# Antibody side-chain swaps against a NifU N-terminal domain protein

The target is the NIF system FeS cluster assembly NifU N-terminal domain-containing protein from Gammaproteobacteria.

Target sequence: MTGDPYSPMVRQYFVRTSHAGDLPNAVSVALDQQGVHLRLAGTQENGRIQALRFRAWGCPHVIAACECFCDHYEGRPVPELSAFRAGDIMRKLSVPVEKTGRILVLEDAVRSLGRSFCDSSASPSS

Starting antibody Fv, numbered sequentially along each chain: VH: QVQLVQSGAEVKKPGASVKVSCKASGYTSNSPDIHWVRQAPGQGLEWMGYINMVIGRTKYNEKFRGKATMTSDTSASTAYMELSSLRSDDTAVYYCARKIKVSNGLDYWGQGTTVTVSS VL: DIVMTQSPSTLSASVGDRVTITCKASQDIYNELAWYQQKPGKAPKLLISDTSKLASGVPSRFSGSGSGTEFTLTISSLQPDDFATYFCQQELVFSWTFGQGTKLEIK

Here is the predicted structure of the unmutated complex.
Amino acid sequence: MTGDPYSPMVRQYFVRTSHAGDLPNAVSVALDQQGVHLRLAGTQENGRIQALRFRAWGCPHVIAACECFCDHYEGRPVPELSAFRAGDIMRKLSVPVEKTGRILVLEDAVRSLGRSFCDSSASPSS
Amino acid sequence: QVQLVQSGAEVKKPGASVKVSCKASGYTSNSPDIHWVRQAPGQGLEWMGYINMVIGRTKYNEKFRGKATMTSDTSASTAYMELSSLRSDDTAVYYCARKIKVSNGLDYWGQGTTVTVSS
Amino acid sequence: DIVMTQSPSTLSASVGDRVTITCKASQDIYNELAWYQQKPGKAPKLLISDTSKLASGVPSRFSGSGSGTEFTLTISSLQPDDFATYFCQQELVFSWTFGQGTKLEIK
Repeated sequence: MTGDPYSPMVRQYFVRTSHAGDLPNAVSVALDQQGVHLRLAGTQENGRIQALRFRAWGCPHVIAACECFCDHYEGRPVPELSAFRAGDIMRKLSVPVEKTGRILVLEDAVRSLGRSFCDSSASPSS
Repeated sequence: QVQLVQSGAEVKKPGASVKVSCKASGYTSNSPDIHWVRQAPGQGLEWMGYINMVIGRTKYNEKFRGKATMTSDTSASTAYMELSSLRSDDTAVYYCARKIKVSNGLDYWGQGTTVTVSS
Repeated sequence: DIVMTQSPSTLSASVGDRVTITCKASQDIYNELAWYQQKPGKAPKLLISDTSKLASGVPSRFSGSGSGTEFTLTISSLQPDDFATYFCQQELVFSWTFGQGTKLEIK
């Protein structure tokens, strides 16, 4: 056996999922598509992402992608979530093109989280 | 316009410490990470680590763990890097720099802070 | 640590020359490579990200190529402003390292 199907970046992110888990008092979204079960949760303050967490069932590429996203997006302005594209993560992690559908689940979750942040910023008492 | 403005040059004796500041003036919606890079006289560049200025998360190059301490003051838009137990081979220019997105490269750099350690 | 080795260490060339600088990684870094230009007394300037993507404002005479362990920076027609030191840098998650630099001098 020669060759490792996972890039060094995928292997590093997959074994060090510091953003895996739950997040209390967070906006959360969940998707179940393409054989991927994904929950993405986040908090924001002053328009900036304060924390991101995920729970995912899927291949190592999906797990690594979720961790990579959280690692790069904590602290960023909330509107940047709408600019997130699966292709950026796929290039960074060297994800095979045939796995694109799985990473698109993450892109959809990120967009949904961004919309949910906007909804939760509205005053519920009004 | 994003700018990174660093504190002025420092001259220290061996055994002392020094704290370099990096202020993000004109800060916008870009990456919260501030990276530190050193360059000894006539030498190449050496990545020291980064700090997320918003949440305080740090990552150190193992070579500098215990030597460098990175902190931030979010209200002042300022990152700090402190070097302890200075030796003559800590003499270098220390840069702060920012990374915009997941793509490679540090896009914005401070002007550098020269730290000279001599007896 | 991933060791980045540049060659040559010093390069003498004339205005108008085509120059090539090579960077070799001690292990596979895929496309996680950037190139910088540094002039004396100045901070480094990003030239190329992701192996081949030109940074904003960088002249098209600069190009980058390679993958895996071997990468090149090419200047197609050297200009007076291009005499500087050039660094490659790998950017894997847990360890970033620079090459030792290539000084490009006027002949």

Every structure and effect described here comes from a computer prediction, not from a measurement.

## Design 1: VH V54L

Problem. VH Val54, in CDR-H2, rests against target Gly75. True or false: the V54L variant is predicted to bind less tightly than the starting design.

Solution. True, and valine stays. With leucine, the model finds no reliable binding arrangement. Glycine has no side chain, so valine probably lies close to the target's backbone, with little room for an extra carbon.

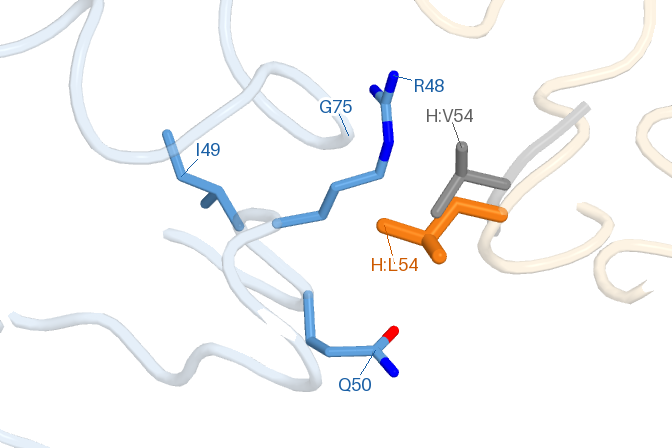
VH V54L near target Arg48, Ile49, Gln50 and Gly75, with the old side chain gray, the new one orange and target residues blue. The close-ups each come from a single predicted structure, whose polar contacts are dashed; the description keeps to bonds found in a majority of the models.

## Design 2: VL E91Y

Problem. VL Glu91, in CDR-L3, forms a salt bridge with target Lys92. Were the binder to carry E91Y, how would it fare relative to the starting design?

Solution. Likely worse, so glutamate stays. The variant cannot be placed with confidence. Tyrosine removes the charge that complements the lysine and adds a bulky ring, and either could be responsible.

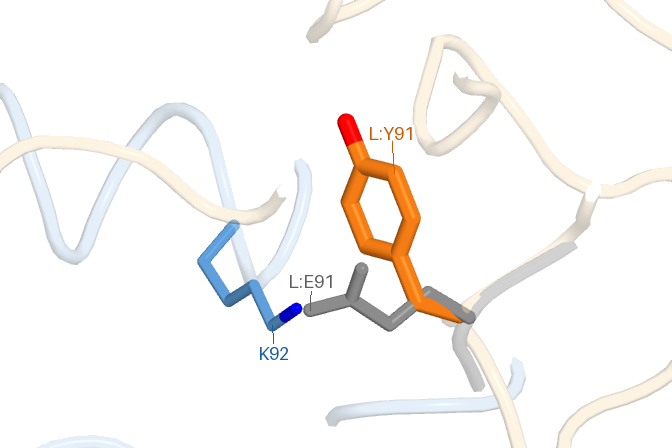
VL E91Y, laid onto the earlier design's pose, beside target Lys92.

## Design 3: VH P32M

Problem. VH Pro32, in CDR-H1, also lies against target Gly75. If we swap in P32M, does the binder hold on any differently?

Solution. Yes, its predicted hold weakens, and proline is kept. The modelled complex is too uncertain to show new contacts. A compact, rigid proline may shape the CDR and fit this target loop better than a long, flexible methionine.

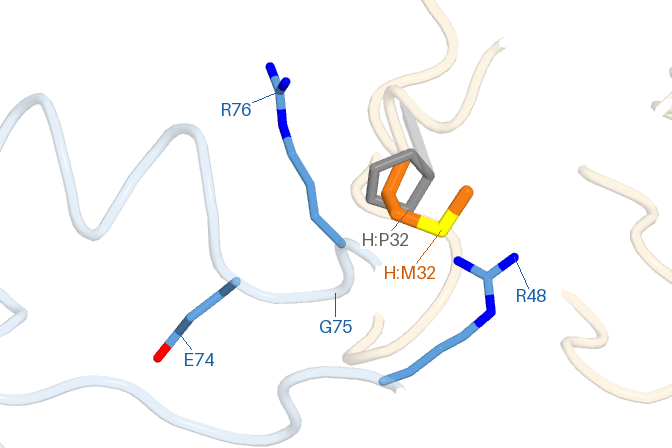
VH P32M with target Arg48, Glu74, Gly75 and Arg76.

## Design 4: VH V102L

Problem. VH Val102, in CDR-H3, touches target His72. Suppose V102L were introduced. What would happen to binding?

Solution. It would likely improve greatly, and this becomes the best design so far. Leucine keeps the His72 contact and reaches target Asp88, while its backbone hydrogen-bonds to target Lys92. Elsewhere, VH Val54 meets target Arg48 and VL Val93 meets target Gln12, though VL Glu32 stops packing against target Lys92. The longer side chain appears to span the space between helical parts of the target, perhaps seating the whole Fv better.

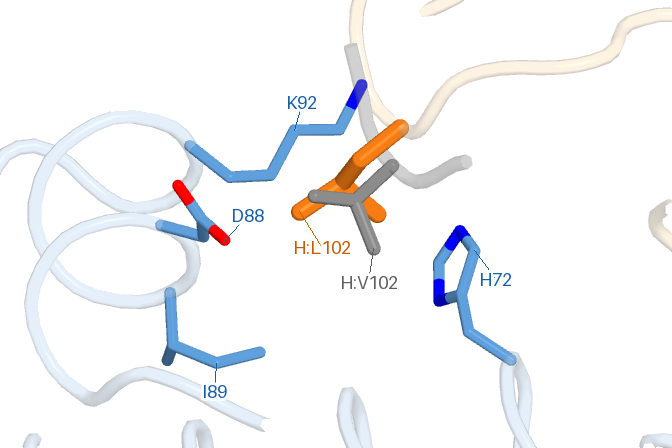
VH V102L with target His72, Asp88, Ile89 and Lys92.

## Design 5: VH D33K

Problem. VH Asp33, in CDR-H1, has no consistent partner on the target. Is D33K expected to enhance or reduce affinity?

Solution. It is expected to enhance it, and the best design so far now carries VH D33K+V102L. Lysine forms a salt bridge with target Asp71 and hydrogen-bonds to its backbone. VH Arg57 gives up those same interactions and ends up near the like-charged target Arg53. Placing a positive charge instead of a negative one beside the target's Asp71 probably outweighs that cost.

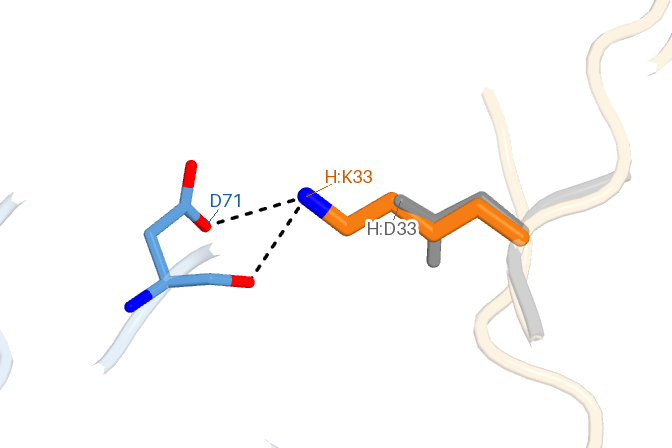
VH D33K beside target Asp71.

## Design 6: VH K33L

Problem. VH Lys33 now engages both the side chain and the backbone of target Asp71. True or false: the K33L variant is predicted to bind less tightly than the best design so far.

Solution. True, by a wide margin, so lysine stays. No dependable pose emerges. Leucine offers neither a charge nor a side-chain hydrogen bond donor, which suggests that lysine's value lies in its amino group more than in its hydrocarbon stem.

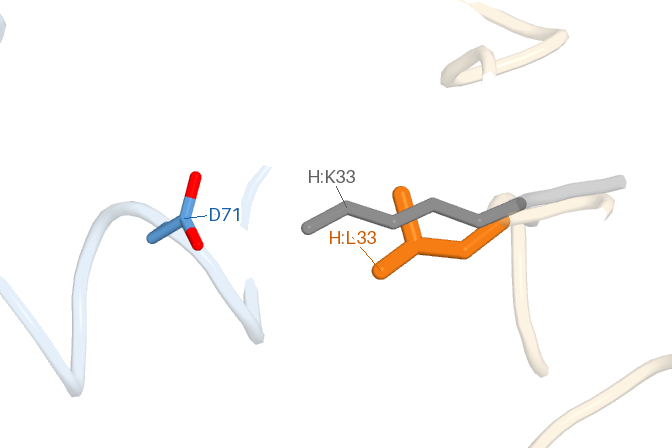
VH K33L beside target Asp71.

## Design 7: VL E32F

Problem. VL Glu32, in CDR-L1, touches target Met9 and forms a salt bridge with target Lys92. Were the binder to carry E32F, how would it compare with the best design so far?

Solution. Likely far worse, and glutamate is retained. The ring lies against target Pro8 and Met9, but the salt bridge is gone and VL Tyr30 loses touch with target Ser94. Added nonpolar contact apparently cannot make up for taking a charged partner from the target's Lys92.

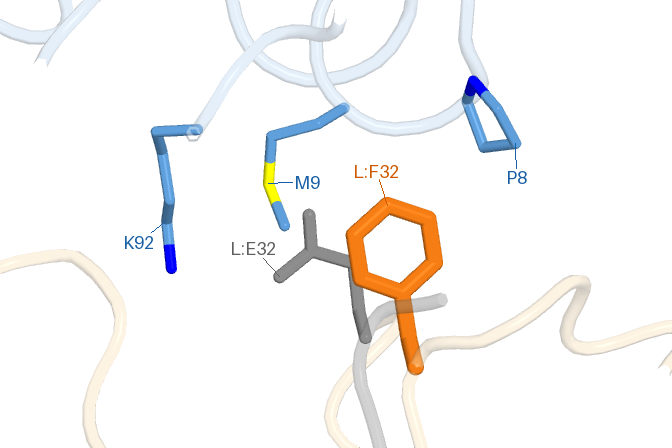
VL E32F with target Pro8, Met9 and Lys92.

## Design 8: VH K33R

Problem. VH Lys33 meets target Asp71 through a salt bridge and a hydrogen bond to its backbone. If we swap in K33R, does the binder's hold change?

Solution. Yes, it is predicted to loosen, so lysine remains. Arginine makes the same interactions, so the contacts do not explain the drop. Its broader charged group may simply fit less comfortably.

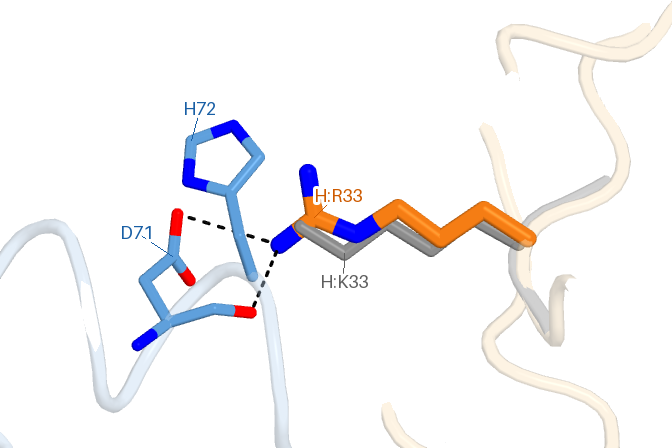
VH K33R with target Asp71 and His72.

## Design 9: VH I55Q

Problem. VH Ile55, in CDR-H2, sits against target Gln50 and Glu74. Suppose I55Q were introduced. What would happen to binding?

Solution. It would probably weaken, and isoleucine stays. Glutamine still touches target Glu74 and adds a hydrogen bond to it, but loses target Gln50. A hydrogen bond that competes with water may be worth less than the packing it replaces.

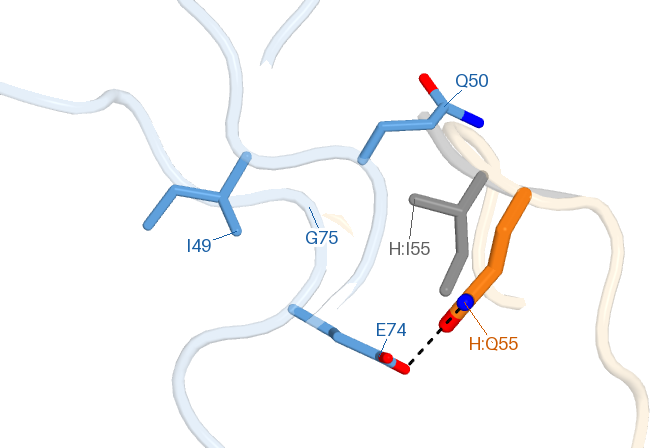
VH I55Q with target Ile49, Gln50, Glu74 and Gly75.

## Design 10: VL V93I

Problem. VL Val93, in CDR-L3, contacts Met9, Gln12 and Tyr13 on a target helix, and its backbone hydrogen-bonds to that Gln12. Is V93I expected to enhance or reduce affinity?

Solution. It is expected to do neither, so valine is kept. Isoleucine retains only the packing against target Gln12. The thinner contacts do not explain the even result, though they hint that this spot tolerates some rearrangement.

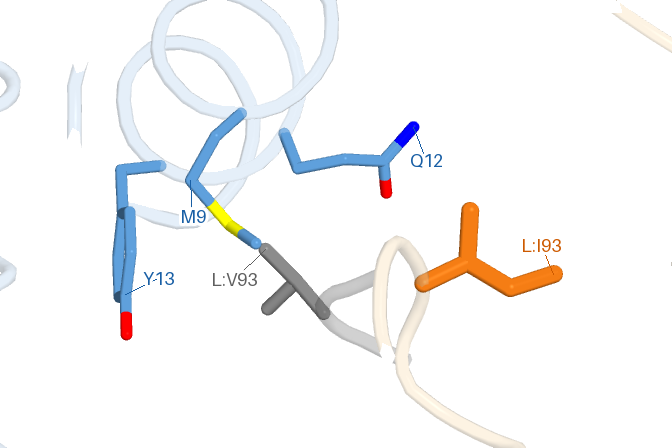
VL V93I with target Met9, Gln12 and Tyr13.

## Design 11: VL L92T

Problem. VL Leu92, in CDR-L3, lies along target Pro8, Met9 and Gln12. True or false: the L92T variant is predicted to bind less tightly than the best design so far.

Solution. False; predicted binding is roughly equal, and the swap is not carried forward. Threonine touches only target Gln12, while VL Glu91 regains a salt bridge to target Lys92 that had lapsed since the starting design. That pairing may offset the lost packing.

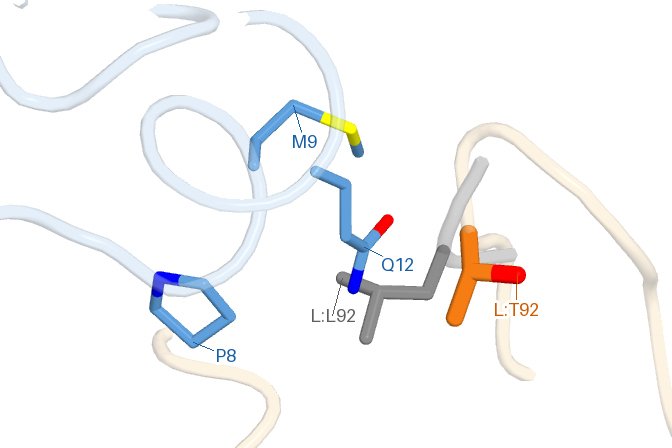
VL L92T with target Pro8, Met9 and Gln12.

## Design 12: VH I55Y

Problem. VH Ile55 contacts Gln50 on a target strand and Glu74 on a target loop. Were the binder to carry I55Y, how would it fare relative to the best design so far?

Solution. Likely much worse, so isoleucine stays. The model cannot settle on a placement for this variant. The ring may be too large, and together with the glutamine result this suggests a site suited to a moderately sized aliphatic side chain.

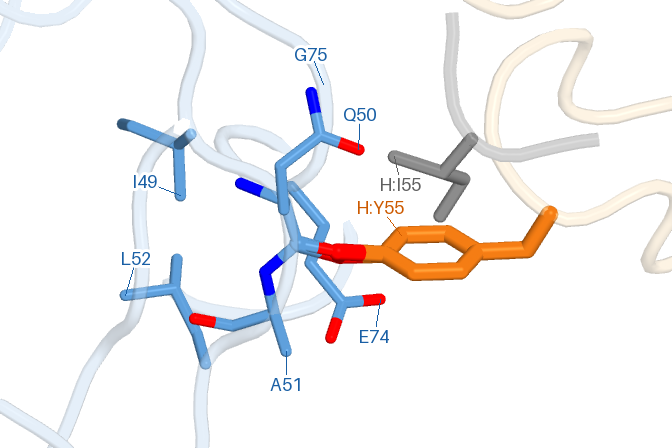
VH I55Y with target Ile49, Gln50, Ala51, Leu52, Glu74 and Gly75.

## Design 13: VH K101F

Problem. VH Lys101, in CDR-H3, makes no lasting contact with the target. If we swap in K101F, does the binder hold on any differently?

Solution. Yes, it is predicted to hold on better, and the best design so far becomes VH D33K+K101F+V102L. Phenylalanine nestles against target His72, Tyr73 and Arg76, and VH Lys99 no longer sits near the like-charged target Lys92. A flat ring suits aromatic and arginine neighbours, and removing a positive charge near the target's Arg76 may also help.

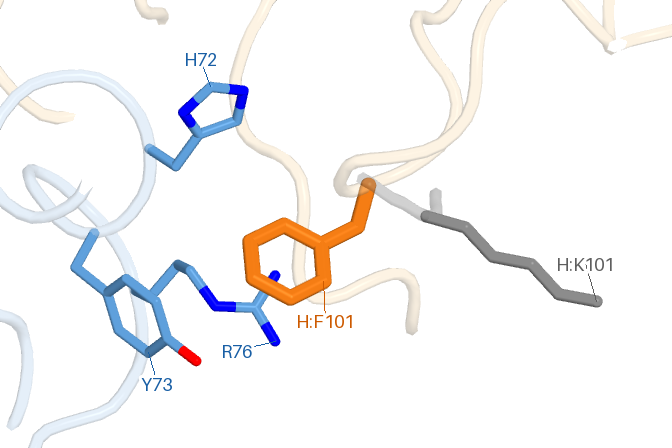
VH K101F with target His72, Tyr73 and Arg76.

## Design 14: VH L102D

Problem. VH Leu102 touches target His72 and Asp88, and its backbone hydrogen-bonds to target Lys92. Suppose L102D were introduced. What would happen to binding?

Solution. It would probably weaken sharply, so leucine is retained. Aspartate finds no stable partner, VH Phe101 loses target Arg76, and VH Lys99 is again close to target Lys92. A short acid probably cannot fill leucine's space and may be repelled by target Asp88, unsettling the rest of CDR-H3.

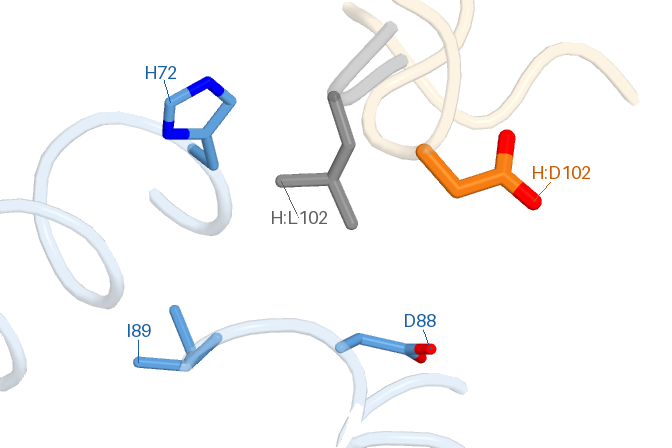
VH L102D with target His72, Asp88 and Ile89.

## Design 15: VL I29V

Problem. VL Ile29, in CDR-L1, only grazes target Pro8. Is I29V expected to enhance or reduce affinity?

Solution. Neither effect is expected, and isoleucine stays. Valine brushes target Pro8 just as lightly. Trimming a carbon from so marginal a contact presumably leaves the interface much as it is.

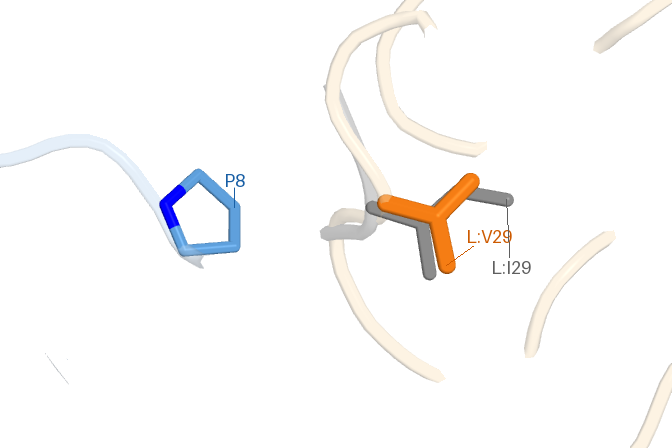
VL I29V beside target Pro8.

## Design 16: VH N104F

Problem. VH Asn104, in CDR-H3, hydrogen-bonds to target Lys92. True or false: the N104F variant is predicted to bind less tightly than the best design so far.

Solution. True, and the predicted loss is large, so asparagine remains. Phenylalanine reaches target Met9, but target Lys92 loses its hydrogen bonds to this position and to the VH Leu102 backbone, along with its salt bridge to VL Glu32. VH Lys99 comes near that lysine, and VL Asp28 parts from target Pro8. The ring seems to break up a polar network shared by both chains.

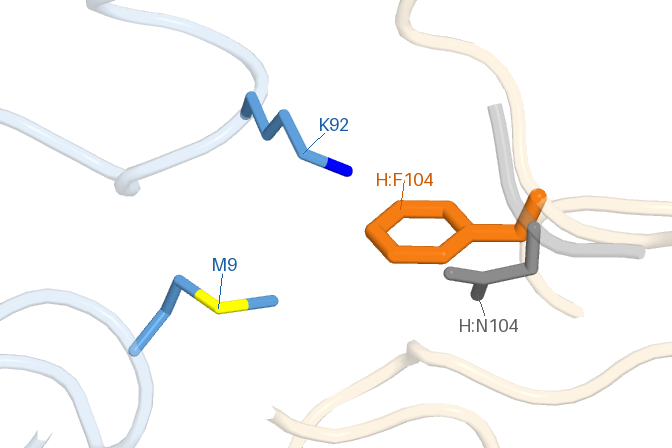
VH N104F with target Met9 and Lys92.

## Design 17: VH N30K

Problem. VH Asn30, in CDR-H1, hydrogen-bonds through its backbone to target Arg76. Were the binder to carry N30K, how would it compare with the best design so far?

Solution. Likely on par, and asparagine is kept. Lysine preserves the same bond. Because the main chain makes this contact, the side chain probably matters little.

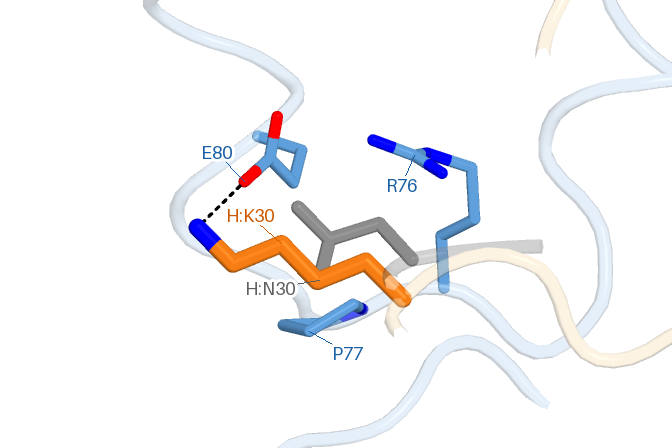
VH N30K with target Arg76, Pro77 and Glu80.

## VH D33K+K101F+V102L together

The overall best design carries VH D33K+K101F+V102L, with VL unchanged. It is predicted to bind far better than the starting design, and its interface is modelled with confidence.

Its sequence: VH: QVQLVQSGAEVKKPGASVKVSCKASGYTSNSPKIHWVRQAPGQGLEWMGYINMVIGRTKYNEKFRGKATMTSDTSASTAYMELSSLRSDDTAVYYCARKIFLSNGLDYWGQGTTVTVSS VL: DIVMTQSPSTLSASVGDRVTITCKASQDIYNELAWYQQKPGKAPKLLISDTSKLASGVPSRFSGSGSGTEFTLTISSLQPDDFATYFCQQELVFSWTFGQGTKLEIK

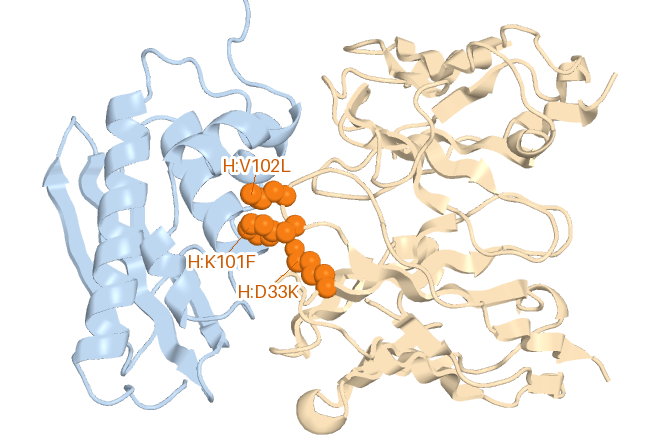
The whole final complex, with the target pale blue, the binder pale orange and the side chains that differ from the start as orange spheres.

## What this target wants from a binder

The predictions favor nonpolar CDR-H3 side chains around target His72: an aromatic ring at VH 101 that also meets target Tyr73 and Arg76, and leucine at VH 102 to reach target Asp88. They favor lysine at VH 33 opposite target Asp71, where even arginine falls short. Target Lys92 is best served by polar partners, notably VL Glu32 and VH Asn104, and glutamate is also preferred to tyrosine at VL 91. Along the target's Glu74 and Gly75 loop, the compact nonpolar side chains of VH Pro32, Val54 and Ile55 outrank every alternative tried.

The predictions disfavor aromatic rings in place of the partners of target Lys92, leucine or an acid at VH 33, an acid at VH 102, and longer or bulkier side chains at VH 32, 54 and 55. The swaps tried at VH 30 and at VL 29, 92 and 93 leave predicted binding about the same, so those positions appear to allow more freedom.